# Designing a minibinder for a YwqK family antitoxin

The target is the toxin-antitoxin system YwqK family antitoxin from *Pedobacter petrophilus*.

Target sequence: MMLSLNGKYLNGKYKIPLDEKIYALYNIKNGMITGDAFWYTNGGHLECKLEYKRGVCNGLKENFDNDGKVWLRQEYKNGKQDGLSEMYSNGLLNIKSEYKKGKRDGKQISYSSGKLISETEY

Starting binder, the first template: MKKNLIKAIIIDGDLIPIKSDDDPDADVHIDDVVDDKGNPVYKITVIKKDGTEEITYKPKKKN

Computed backbone of the complex, before any changes:
């Protein structure tokens, strides 16, 4: 998606309502979302940080709890999950999954209190 | 959780809806124009991936 105003591609920081509870701060360069993006609750709590290249999610996506700790980290390539997905519970790795082109592909490993409890192949 | 689409943008304090039908490849052009009565409006042109255009209008806030 590319955005322009009065015949010129947008450049700068823009506040974007995503739904009734969440807004984004996006950096736009030459009409496209690029660089670091941030999703906040209307109360100002950081919900998500994303990396964009040329209008698509590319790099890390991180979700935050109410204490500002990452509870989910996912890798993206060209707008699709590609690489690791890591979920944390109480600061400890809970689930680690592998993705390729937006689909689970590889191992999924579950942990309880730091101990491996299951492993599934996809 | 994967909200990659822009459904609205704030320009000069105005909330401008963008109706892209969830097309991530749509291009959006916003222009300051006047209606047939001389009132200032935004013209929002959404050009979809298949080349179809959708045009909507949003009144500008009064000063």

Every structure and binding outcome below is a computed prediction, not a laboratory measurement.

## Design 1

The first replacements are I9→R + V28→L + D32→E. In binder strand 1, I9 rests against target Y14 and I16. In strand 3, V28 touches target M1 and L3 and forms backbone hydrogen bonds with M2 and S4, while binder D32 bonds to target N6.

The combination is computed to be strongly unfavorable. No reliable binding pose emerges. Arginine may bring charge into a hydrophobic patch, but its effect is not isolated.

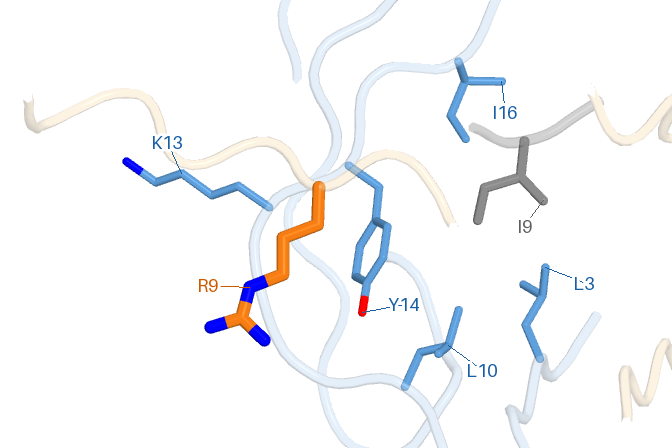
I9→R near target Y14 and I16, with the old side chain gray, the new one orange and target residues blue. The close-ups each come from a single predicted structure, whose polar contacts are dashed; the text goes by what most predictions agree on, which may be fewer bonds.

## Design 2

I30→T alters a strand 3 residue that packs against target L5 and pairs with the backbone of S4 and N6.

This single replacement is computed to be strongly unfavorable, leaving the pose uncertain. Threonine keeps isoleucine's β-branching but is smaller and more polar, so the position probably needs hydrophobic bulk.

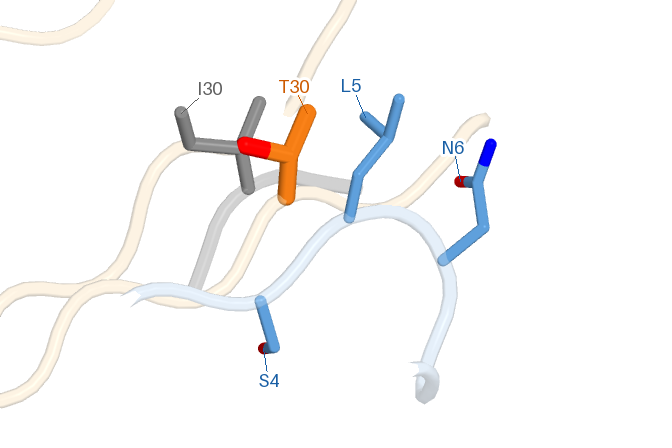
I30→T overlaid on the template's pose, beside target S4, L5 and N6.

## Design 3

Next comes I9→T + I18→Y + I30→L. Binder I9 contacts target Y14 and I16, loop residue I18 grazes target L3, and I30 meets target L5.

The computed effect is unfavorable, and the binder cannot be placed reliably. Threonine offers less nonpolar surface and leucine branches differently, but any of the three could be responsible.

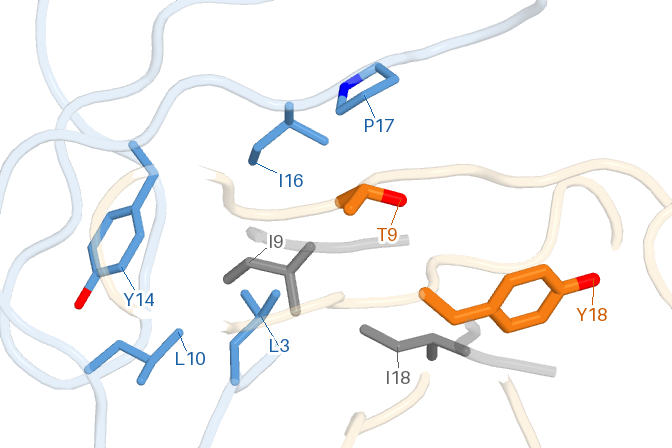
I9→T and I18→Y near target L3, Y14 and I16.

## Design 4

I9→W + S20→Y + H29→L again changes the residue facing target Y14 and I16. Binder S20, in a loop, brushes target M1, and H29, in strand 3, hydrogen-bonds to target S4.

Together they are computed to be strongly unfavorable, with no dependable pose. Tryptophan may overfill the site, and leucine's side chain cannot hydrogen-bond.

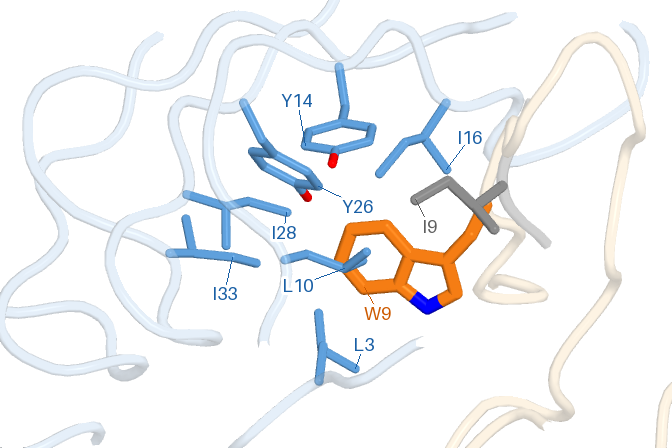
I9→W among target L3, Y14, I16 and I33.

## Design 5

K3→P replaces a lysine in the binder's N-terminal loop that lies against target W39.

Proline is computed to be favorable, and this design becomes the template. P3 touches target W39, C57 and Y76, and its backbone bonds to Y52. Binder N4 gains hydrogen bonds to the backbone of target C57 and G79. The nonpolar ring plausibly helps seat the loop on this aromatic patch.

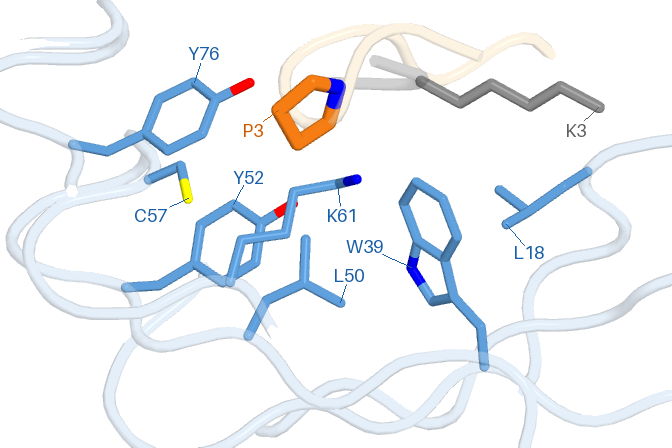
K3→P near target W39, Y52, C57 and Y76.

## Design 6

P3→K + D32→E + E54→V restores lysine at the aromatic patch and lengthens the acid facing target N6. Binder E54, in strand 5, has no lasting target contact.

The set is computed to be roughly neutral, so the template stays. K3 keeps target W39 and bonds to Y26, and E32 retains target N6, but binder N4 loses both bonds. The contacts do not explain why removing proline costs so little; the other replacements may compensate.

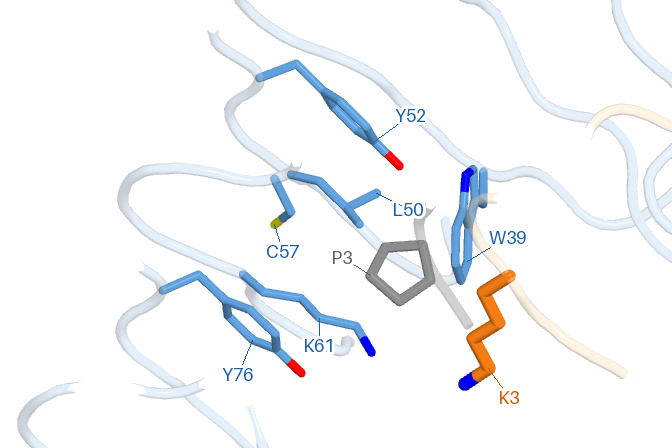
P3→K near target W39, Y52 and Y76.

## Design 7

N39→K adds a positive charge in binder strand 4, at a position without persistent target contact.

Predicted binding is essentially unchanged, and the replacement is not kept. Lysine also makes no steady contact, which probably explains the result.

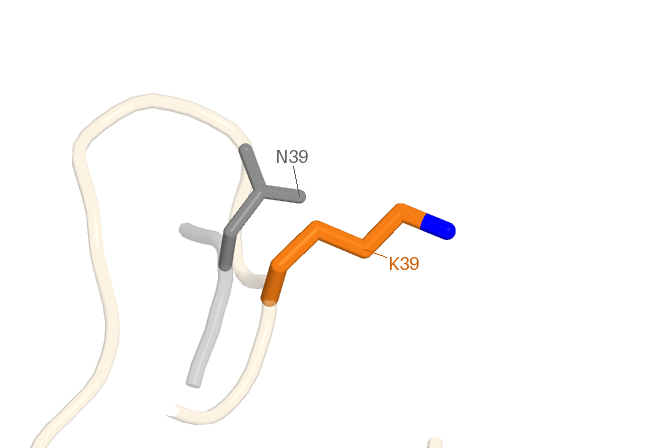
N39→K, with no target residue close enough to draw.

## Design 8

K7→P replaces another N-terminal loop lysine, one with no regular partner on the target.

The change is computed to be about neutral and is set aside. P7 now packs against target L18, but that contact alone appears to add little.

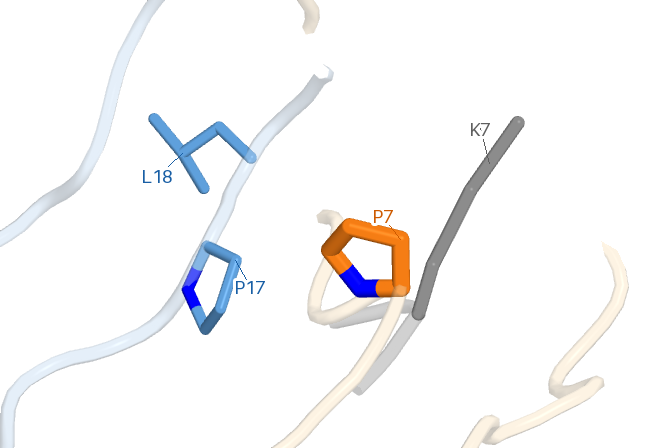
K7→P beside target P17 and L18.

## Design 9

K7→P + D27→V + I47→T joins the same proline to two strand replacements. Binder D27 hydrogen-bonds to the backbone of target M2, while K7 and I47 lack steady contacts.

This combination is computed to be favorable and becomes the template. P7 meets target L18, V27 only grazes target M2, T47 stays out of the interface, and binder N4 gains packing with target V56. Since P7 alone is neutral, the gain presumably involves V27 or T47, perhaps together with the proline. Valine's preference for strands may contribute.

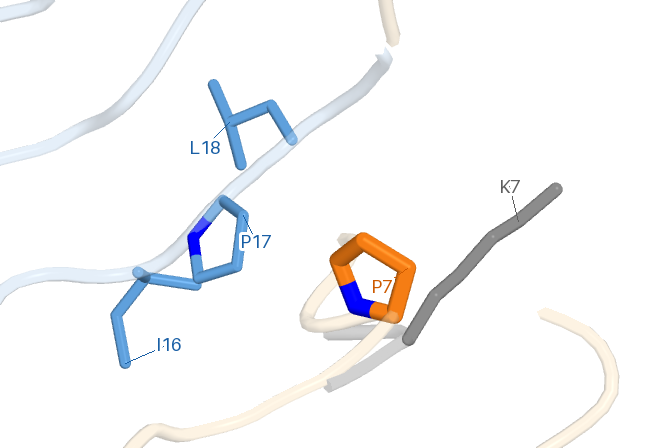
K7→P beside target I16, P17 and L18.

## Design 10

P3→F exchanges a proline that now touches target C57, K61 and Y76 and bonds through its backbone to Y52.

Phenylalanine is computed to make little difference, so P3 remains. F3 keeps those contacts and adds target W39 and L50. The patch seems to accept either ring without rewarding extra size.

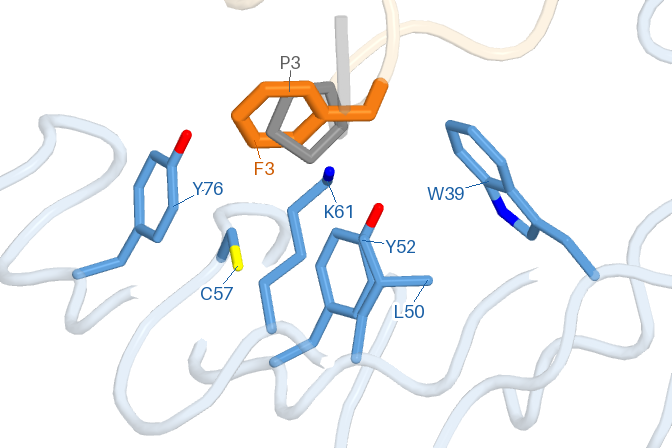
P3→F among target W39, L50, C57, K61 and Y76.

## Design 11

A26→L enlarges the loop residue just before strand 3, whose backbone pairs with target M2.

The larger residue is computed to be unfavorable. L26 keeps the pairing and reaches target M1, but binder V28 loses its contact there. Target V56 also trades binder N4 for P24. Leucine may displace better packing than it supplies.

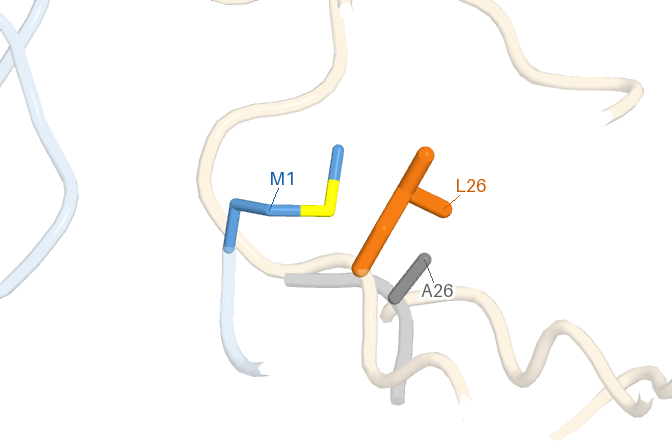
A26→L beside target M1.

## Design 12

I6→V + I18→D + A26→Y changes three loop residues. I6 nestles against target M1, I16 and I33, I18 skims target M1 and L3, and A26 pairs with target M2.

The result is computed to be strongly unfavorable, without a trustworthy pose. Reduced packing at position 6, charge near a nonpolar surface at 18 and crowding at 26 are all possible causes.

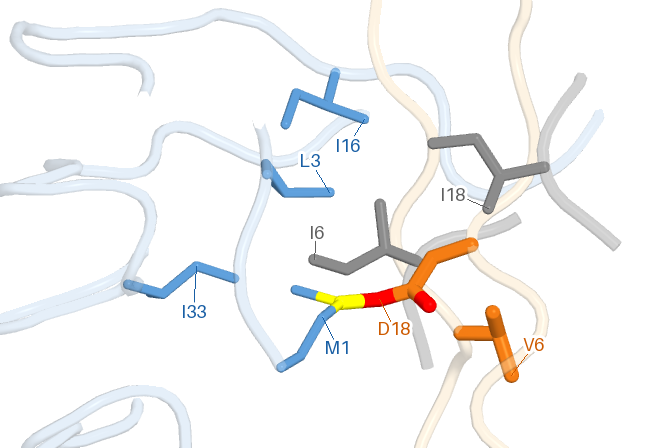
I6→V and I18→D near target M1, L3, I16 and I33.

## Design 13

N4→T + H29→F alters two polar contacts. Binder N4 touches target V56 and bonds to the backbone of C57 and G79, while H29 bonds to target S4.

The pair is computed to be strongly unfavorable, and the pose is unresolved. Threonine may lack asparagine's reach, and phenylalanine has none of histidine's hydrogen-bonding nitrogens. The two effects cannot be separated.

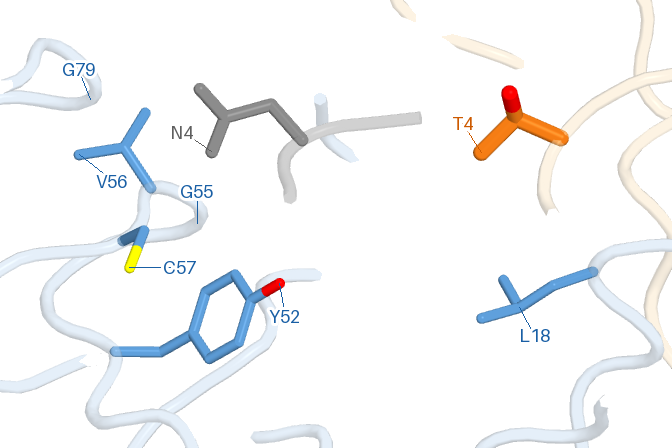
N4→T overlaid on the template's pose, near target V56, C57 and G79.

## Design 14

K2→S + L15→T introduces two small polar residues. Loop residue K2 brushes target W39, and L15, in strand 2, leans on target P17.

These replacements are computed to be favorable and enter the template. S2 and T15 touch the same partners only lightly. Binder A8 now packs against target P17, and I10 gains packing and a backbone hydrogen bond with target K15. Binder N4 loses target V56 and C57. A smaller residue 15 may let strand 1 settle closer, though neither replacement is tested alone.

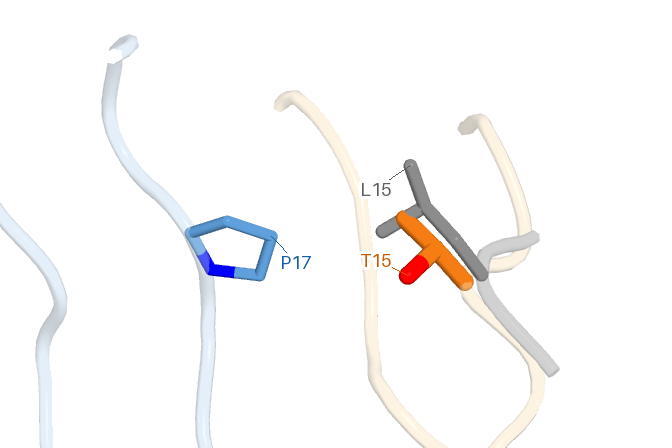
L15→T beside target P17.

## Design 15

L5→A + P7→V edits the loop beside target L18, which binder L5 grazes and P7 packs against.

The computed outcome is strongly unfavorable. A5 still grazes target L18, and V7 only skims P17 and L18. These modest contact changes hardly explain so large an effect; the loop's shape or internal packing may suffer.

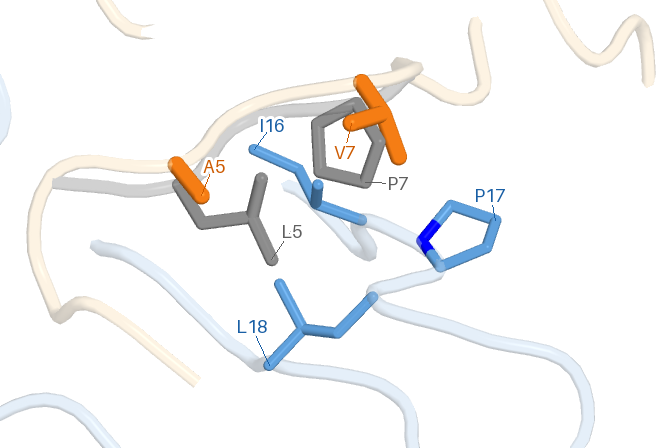
L5→A and P7→V near target I16, P17 and L18.

## Design 16

In P24→K + V28→S, loop residue P24 shares a backbone bond with target M1. Binder V28 packs against target M1 and L3 and pairs with M2 and S4.

This design is computed to be unfavorable. The backbone bonds survive, K24 reaches target V56 and N78, and binder I11 and V27 gain packing with target L5 and M2, respectively. S28, however, loses valine's hydrophobic contacts, which may outweigh those gains.

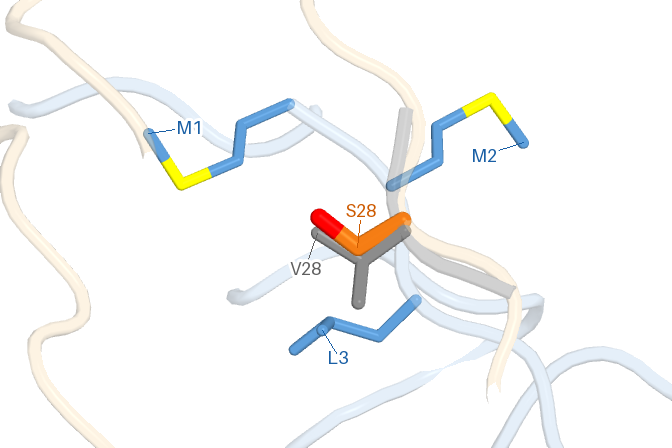
V28→S beside target M1, M2 and L3.

## What the target wants

The best is design 14, whose predicted binding is far more favorable than that of the starting binder. It carries K2→S + K3→P + K7→P + L15→T + D27→V + I47→T.

Final sequence: MSPNLIPAIIIDGDTIPIKSDDDPDAVVHIDDVVDDKGNPVYKITVTKKDGTEEITYKPKKKN

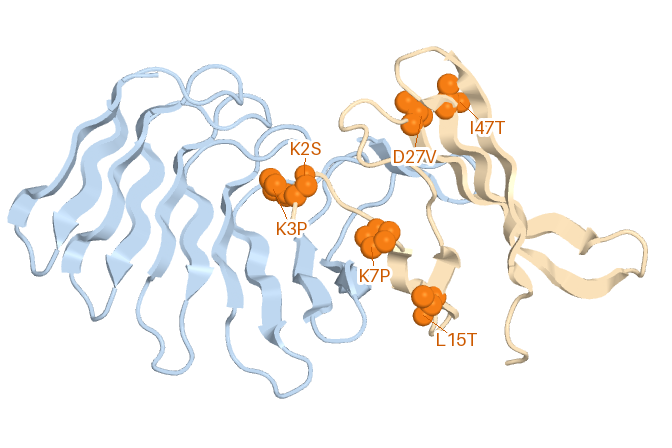
The final complex, with the target pale blue, the binder pale orange and side chains that differ from the start as orange spheres.

The predictions favor a binder whose backbone, at positions 24, 26, 28, 30 and 32, pairs with target M1 through N6. Along this binder stretch they favor a small A26, hydrophobic β-branched V28 and I30, and hydrogen-bonding H29 and D32. The evidence is clearest at 26 and 30, where single replacements isolate the effect.

Elsewhere, binder I6 and I9 supply aliphatic packing around target I16, while P7, A8 and I10 cover target K15, P17 and L18. Proline or phenylalanine at binder position 3 suits the aromatic patch near target Y76, and small polar residues at 2 and 15 are favored as a pair.

The predictions argue against threonine at 30 and bulk at 26 and, less directly, against polar or oversized residues at 9, serine at 28 and nonpolar residues at 29. Extra contacts alone do not ensure better predicted binding.